# Designing a nanobody against a DUF4189 protein

The target is a DUF4189 domain-containing protein from Notoacmeibacter sp.

Target sequence: MKTGLLKSAFVCCMLATGLAGITPAFAQDYYGAIAYSPERGAWGWAKDYQSQDEAEDRAMEECEQRSDGTECRVATWFRNGCGSLASGPNGWGADWGNSDWEAATKAMERCSEHSKDCKVKEKICVQQ

Starting nanobody, numbered sequentially along the chain: EVQLVESGGGLVQAGGSLRLSCVASGITISNNLLAWYRQPPGNERDWVATIAGDSTAYADSVKGRFTVSRDNAKNTLYLQMNSLEPEDTATYYCWDSDNDIWGQGTLVTVSS

Backbone model:
Amino acid sequence: MKTGLLKSAFVCCMLATGLAGITPAFAQDYYGAIAYSPERGAWGWAKDYQSQDEAEDRAMEECEQRSDGTECRVATWFRNGCGSLASGPNGWGADWGNSDWEAATKAMERCSEHSKDCKVKEKICVQQ
Amino acid sequence: EVQLVESGGGLVQAGGSLRLSCVASGITISNNLLAWYRQPPGNERDWVATIAGDSTAYADSVKGRFTVSRDNAKNTLYLQMNSLEPEDTATYYCWDSDNDIWGQGTLVTVSS
Repeated sequence: MKTGLLKSAFVCCMLATGLAGITPAFAQDYYGAIAYSPERGAWGWAKDYQSQDEAEDRAMEECEQRSDGTECRVATWFRNGCGSLASGPNGWGADWGNSDWEAATKAMERCSEHSKDCKVKEKICVQQ
Repeated sequence: EVQLVESGGGLVQAGGSLRLSCVASGITISNNLLAWYRQPPGNERDWVATIAGDSTAYADSVKGRFTVSRDNAKNTLYLQMNSLEPEDTATYYCWDSDNDIWGQGTLVTVSS
């Protein structure tokens, strides 16, 4: 009985090693989000969640804490990437990209459609 | 000791070109989000262009005429301004987002 278990355990370990050696390297999906309150100028963010809904819920919770619960909305969400928020006196914009730099430049363009003097407020990337 | 200094402004005829420089000292700007802004006489400051890494963005009013670039070896941000119009008359400022530092500005006057 004990000898058979050791042989089975040894075969299991060899199979696990063999499978680890041939499996493709696939990245797990990670989600993030940014939420924003234009009225308060407050924002929250989340990263490295395994679903969009969890990331958005966390970003909203953080925004609500910082805005005293006032007028938060999801500004952007992203999967295996980065998000950014830009704002100015008369508007805001948010977008996402494959790098924090791409997300930030796109957020600035979105903000500038609605406001002068737009500035980047946040850039955040998920783990990859 | 940390500063951004703009230069290259001046008087230019409509249709002309200028290149603005923003030299950083006391900080390294190579990995920063950098931007150009302008303030027309008697008007609000407005965004012109952003460079971050290899990504660039432009205000609609300058798209196709202005090009933002960076020389990391010289720790310098540039704005190439072509096909200048009288509406481009402004004081131009550079901004380092990561350090929240502004230059003192360089005046560009475009005459018709």

All structures and outcomes here are computed rather than measured, so read every effect on binding as a prediction.

## CDR2 and the target helix

Is S55R with A57V expected to raise or lower the binder's affinity?

Result: It is expected to lower it sharply. Binder S55 and A57 originally rest against the target helix at W101, T105 and E109, but the variant has no reliable pose. Crowding is plausible, though neither change is isolated.

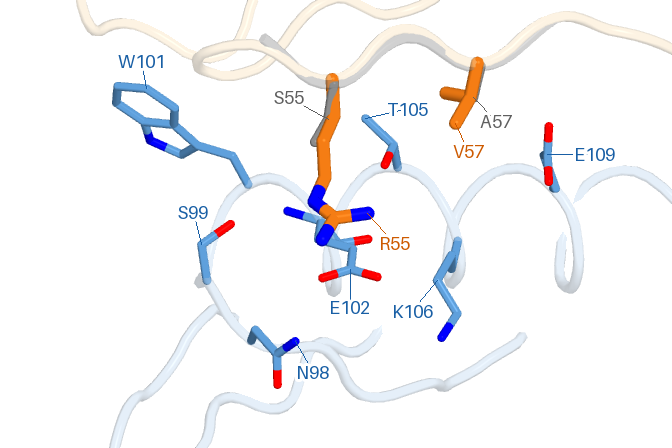
S55R and A57V laid onto the earlier pose, with old side chains gray, new ones orange, and target N98, S99, W101, E102, T105, K106 and E109 blue. These views use one predicted model apiece and draw its polar contacts as dashes; the description keeps to bonds found in a majority of the models.

Should A57G go into affinity maturation?

Result: Yes; it is predicted to boost binding. Glycine only grazes target T105 and E109, while new hydrogen bonds link the binder backbone at Y58 and R45 to target E109 and D117, respectively. Losing the methyl may let the backbone settle closer. This design becomes the template, the running best on which further steps build.

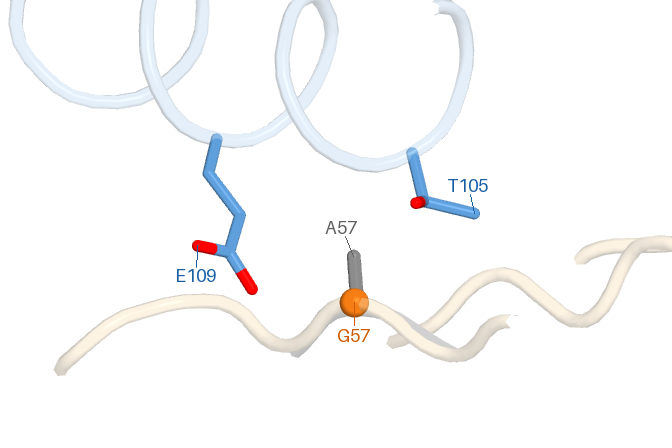
A57G beside target T105 and E109.

Does G53L with Y58F cost any binding?

Result: Yes, a great deal of predicted binding is lost. The pose shifts, and neither new residue keeps a stable contact. Binder L33 leaves target V120, E44 leaves target K116, and R45 loses its salt bridge to target D117.

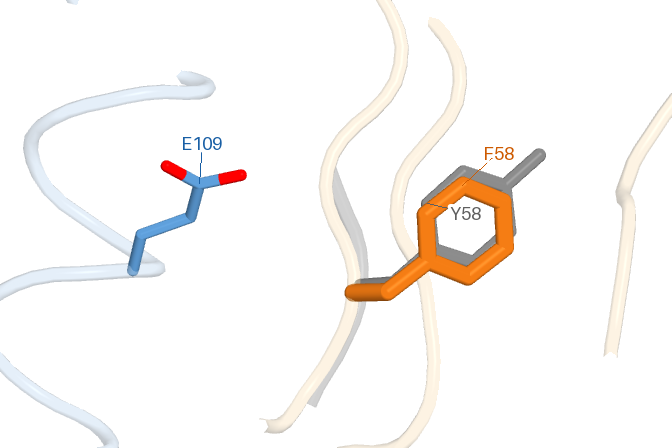
Y58F with target E109.

After A52G, S55I and T56I, how does the binder compare with the template?

Result: It is predicted to bind comparably. Binder I55 additionally reaches target E102, and D98 gains a salt bridge to target K123, but binder Y58 and K63 release target E109. These effects may cancel, and the template stays.

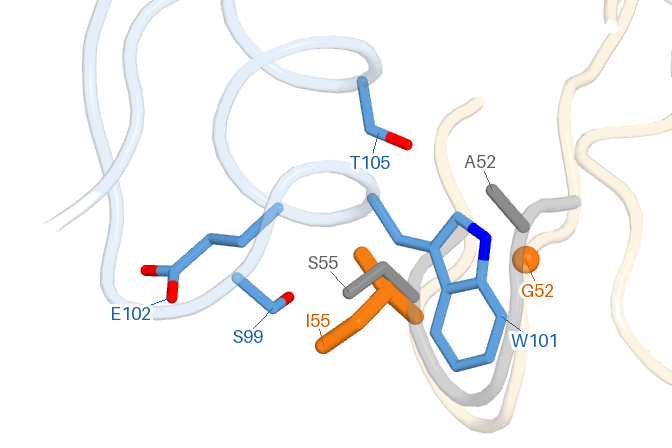
S55I and A52G with target S99, W101, E102 and T105.

Is T50I with S97D expected to enhance or reduce affinity?

Result: It is expected to enhance it, and both changes join the template. Isoleucine fits against target T105 and M108, which threonine only brushes, while aspartate comes near target V120 and K123. Better hydrophobic packing, charge attraction or both may be responsible.

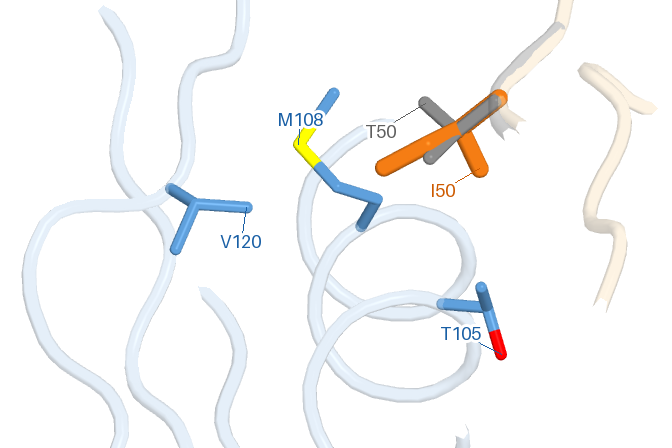
T50I with target T105, M108 and V120.

## CDR1 and CDR2 around target W101

Should N31Y go into affinity maturation?

Result: It is optional; predicted binding is about the same. Like asparagine, tyrosine only skims target W101, and it is not carried forward.

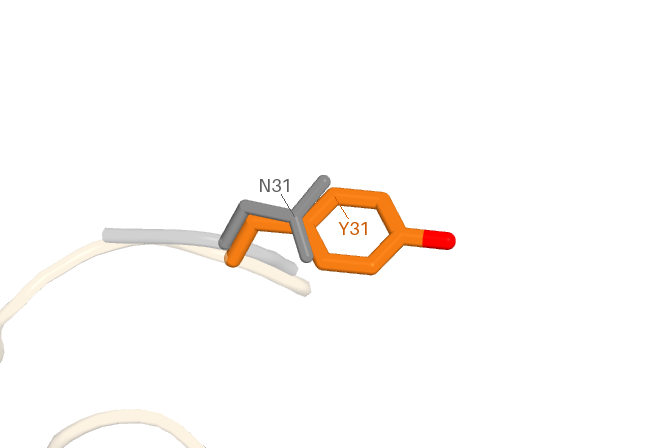
N31Y, with no target residue close enough to draw.

Does L33Y with S55R cost any binding?

Result: Yes, the predicted loss is large. In the template, binder L33 meets target V120, and S55 meets target W101 and T105. The variant cannot be placed with confidence, so the cause is uncertain, although S55R also features in the first step's loss.

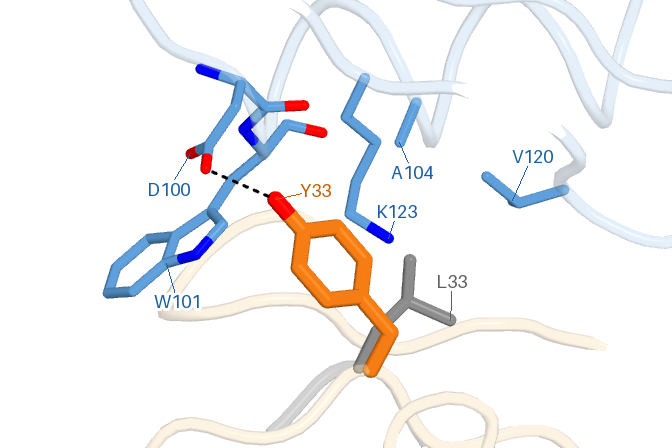
L33Y with target D100, W101, A104, V120 and K123.

Following N31F, how does the binder compare with the template?

Result: Its modelled binding is similar. Phenylalanine lies against target W101 more fully than asparagine does, yet brings no clear benefit and is not kept.

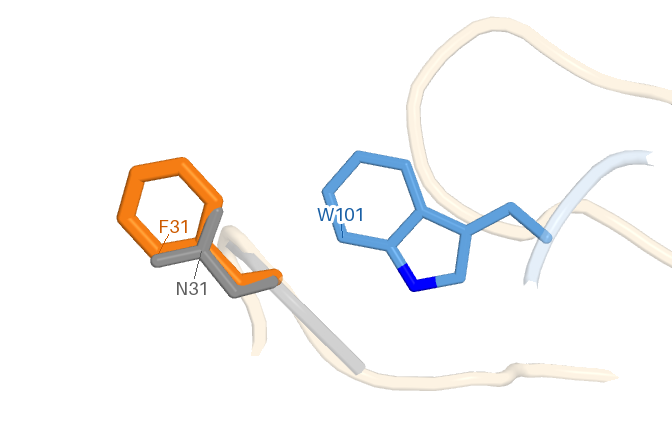
N31F beside target W101.

Are N31L, S55I and G57Y together expected to raise or lower affinity?

Result: They are expected to lower it greatly, and no dependable pose emerges. Tyrosine may not fit where binder G57 approaches target T105 and E109, but this step does not separate the changes.

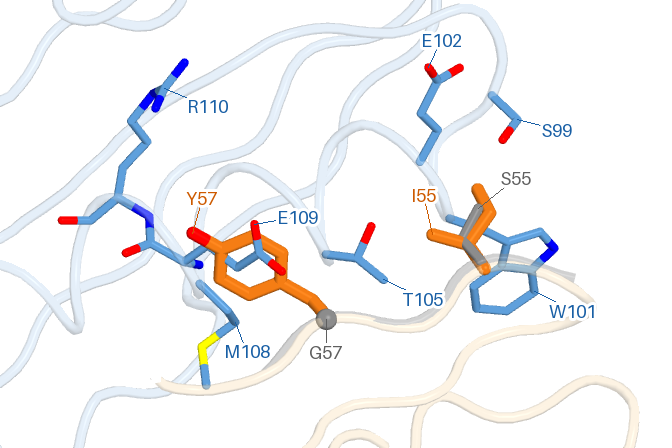
S55I and G57Y laid onto the earlier pose, with target S99, W101, E102, T105, M108, E109 and R110.

Should L33E, I50L and S55Y go forward together?

Result: No; they are predicted to undermine binding. Binder position 33 trades hydrophobic contact with target V120 for a salt bridge to target K123, which may not repay the cost of taking a charge out of water. Binder L50 keeps isoleucine's partners and Y55 adds target E102, while binder D46 loses its hydrogen bond to the target D117 backbone.

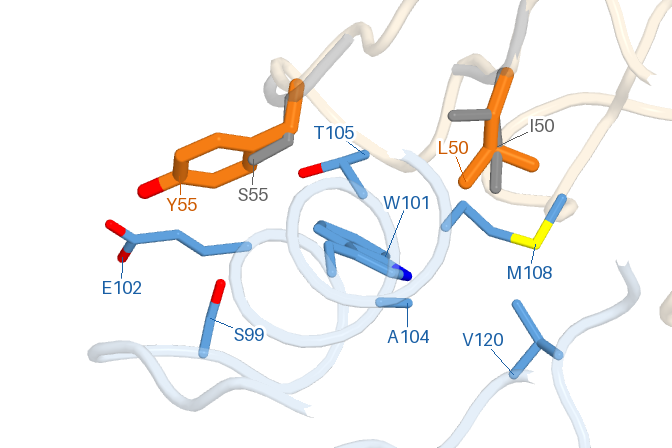
S55Y and I50L with target S99, W101, E102, A104, T105, M108 and V120.

Does L33W alone cost any binding?

Result: Yes, predicted binding falls steeply. Tryptophan touches target D100, W101, A104 and K123 but gives up leucine's contact with V120. Fit seems to matter more here than breadth of contact.

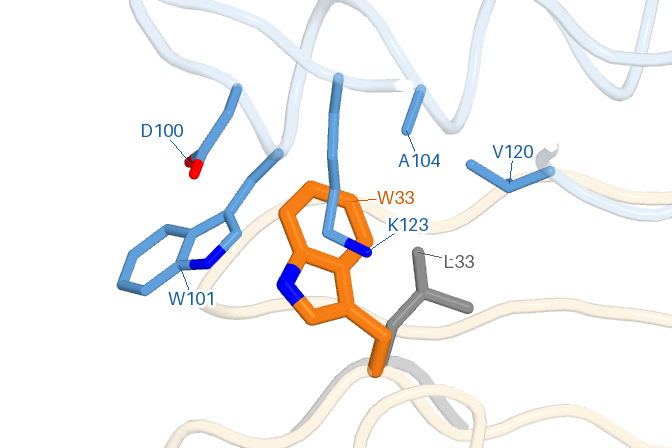
L33W with target D100, W101, A104, V120 and K123.

## The loops facing the helix and strand

After I50L, G53A and D97T, how does the binder compare with the template?

Result: It is predicted to bind far worse. Binder L50 retains target T105 and M108, and A53 presses on target W101, but T97 loses the light contact with target V120 and K123. Binder R45 and D46 also lose contacts with target D117, suggesting a disturbance that spreads to the framework.

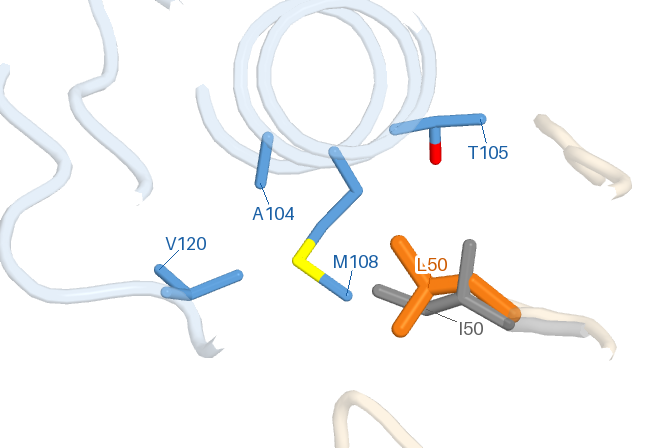
I50L with target A104, T105, M108 and V120.

Is S55E with Y58Q expected to enhance or reduce affinity?

Result: It is expected to reduce it. Binder Q58 preserves the hydrogen bond to target E109, which uses the binder's backbone. Binder E55 places a negative charge near target E102, so repulsion is a plausible cause.

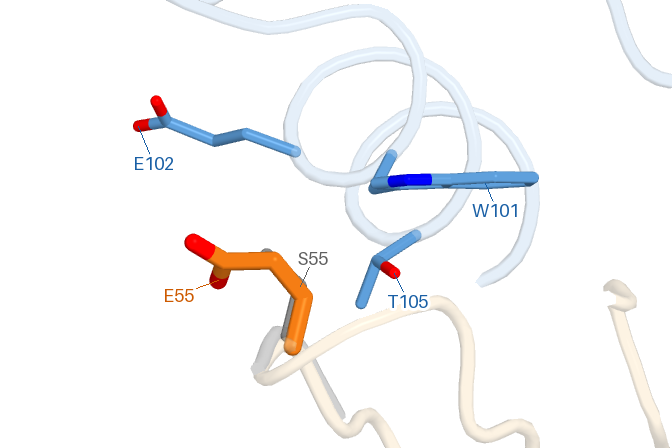
S55E with target W101, E102 and T105.

Should N32G, T56I and D97N go into affinity maturation?

Result: No; modelled binding weakens. Contacts at binder positions 32 and 56 hardly alter. Binder N97 gains a hydrogen bond to the target V120 backbone but lacks aspartate's charge. Although binder D98 pairs with target K123, I50 loses target M108 and K63 loses target E109, which may outweigh the gains.

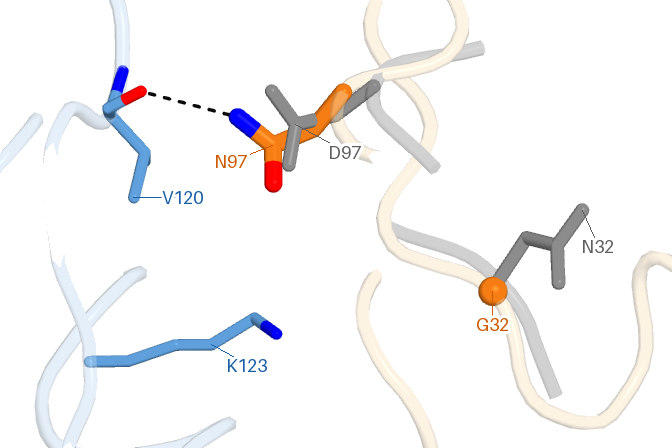
D97N and N32G with target V120 and K123.

Does A52Y cost any binding?

Result: No; predicted binding holds. Alanine meets only target W101, whereas tyrosine also reaches target A104 and K123 and hydrogen-bonds to target D100. The contacts do not explain why this brings no gain, and the template keeps alanine.

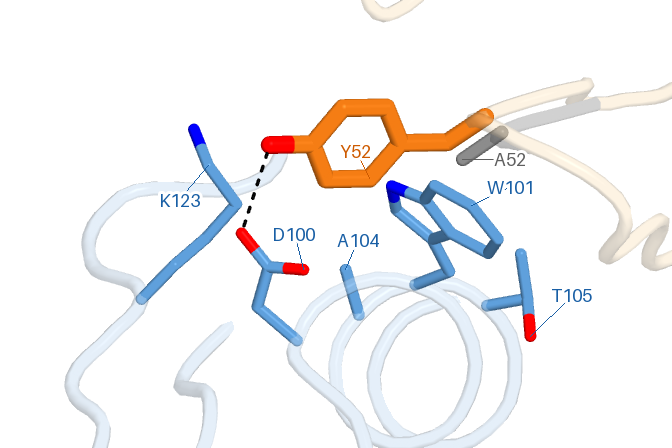
A52Y with target D100, W101, A104, T105 and K123.

Following I29V, N32Y and A52G, how does the binder compare with the template?

Result: It is predicted to bind better and becomes the new template. Binder V29 makes no lasting contact, and Y32 and G52 only brush target W101. Binder L33 now rests on W101, S55 moves from there to target E102, and D98 forms a salt bridge with target K123, while Y37 loses its packing against target D117. The benefit may come from this resettling, with no single change identifiable as the cause.

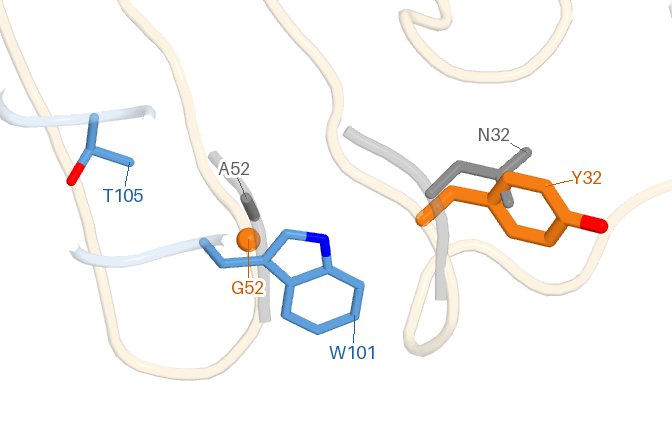
A52G and N32Y with target W101 and T105.

Is G53F expected to raise or lower affinity?

Result: It is expected to lower it. Phenylalanine leans on target W101, which glycine scarcely reaches. Binder S55 gains hydrogen bonds to the target backbone at W101 and E102 but loses its packing on T105, so the added bulk may displace the loop.

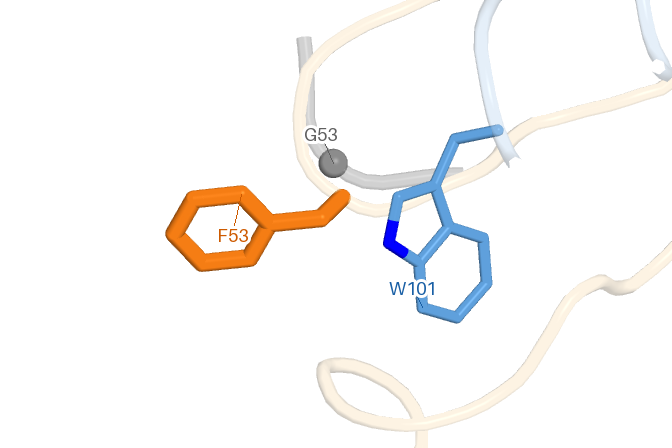
G53F beside target W101.

Should S55Y alone go into affinity maturation?

Result: It is optional; computed binding seems unaffected. Tyrosine keeps serine's contacts with target E102 and T105 and adds W101. The position apparently has room for a ring, but the template retains serine.

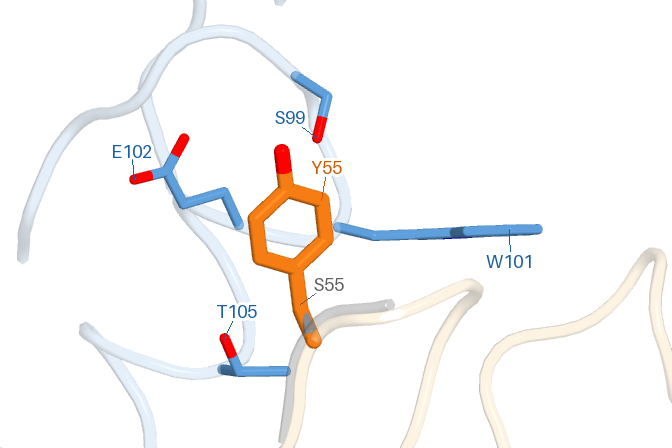
S55Y with target S99, W101, E102 and T105.

Do Y32S, G57K and D98S together cost any binding?

Result: No; binding is predicted to hold. Binder S32 still grazes target W101, K57 forms a salt bridge with target E109, and binder D100 gains one with target K119. These gains may offset losing binder D98's bridge to target K123 and Y58's hydrogen bond to target E109. The template is unchanged.

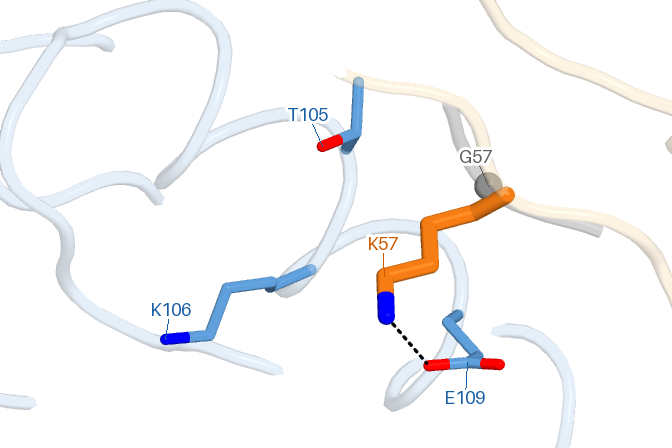
G57K with target T105, K106 and E109.

## The whole interface

The best design carries I29V, N32Y, T50I, A52G, A57G and S97D. It has a confidently modelled interface and is predicted to bind far better than the starting nanobody.

Final sequence: EVQLVESGGGLVQAGGSLRLSCVASGITVSNYLLAWYRQPPGNERDWVAIIGGDSTGYADSVKGRFTVSRDNAKNTLYLQMNSLEPEDTATYYCWDDDNDIWGQGTLVTVSS

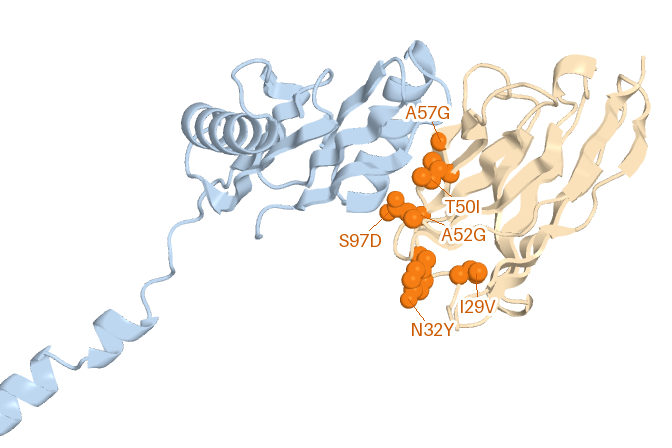
The final complex, with the target pale blue, the binder pale orange and side chains that differ from the start as orange spheres.

Much of the modelled interface rests on binder residues that these steps never vary. Framework Y37, E44, R45 and D46 hold the target loop from K116 to C118. Binder W47 lies on target M108, E109 and S112, binder K63 pairs with target E109, and binder W95 and W102 meet target K119.

Along the target helix, the predictions favor leucine at binder position 33 and glycine at 53 and 57. Lysine at 57, which can pair with target E109, is tolerated in one combination. They also favor hydrophobic I50 against target T105 and M108 together with acidic D97, which joins binder D98 in bridging to target K123 in the final model. Binder V29, Y32 and G52 are supported as a group. Aromatic rings at binder positions 31, 52 and 55 are tolerated without improving predicted binding.

The predictions argue most directly against tryptophan at binder position 33 and phenylalanine at 53. Other replacements at those positions, arginine or glutamate at 55, valine or tyrosine at 57, leucine at 50 and removal of the charge at 97 appear only in losing combinations, so they call for caution without being individually to blame.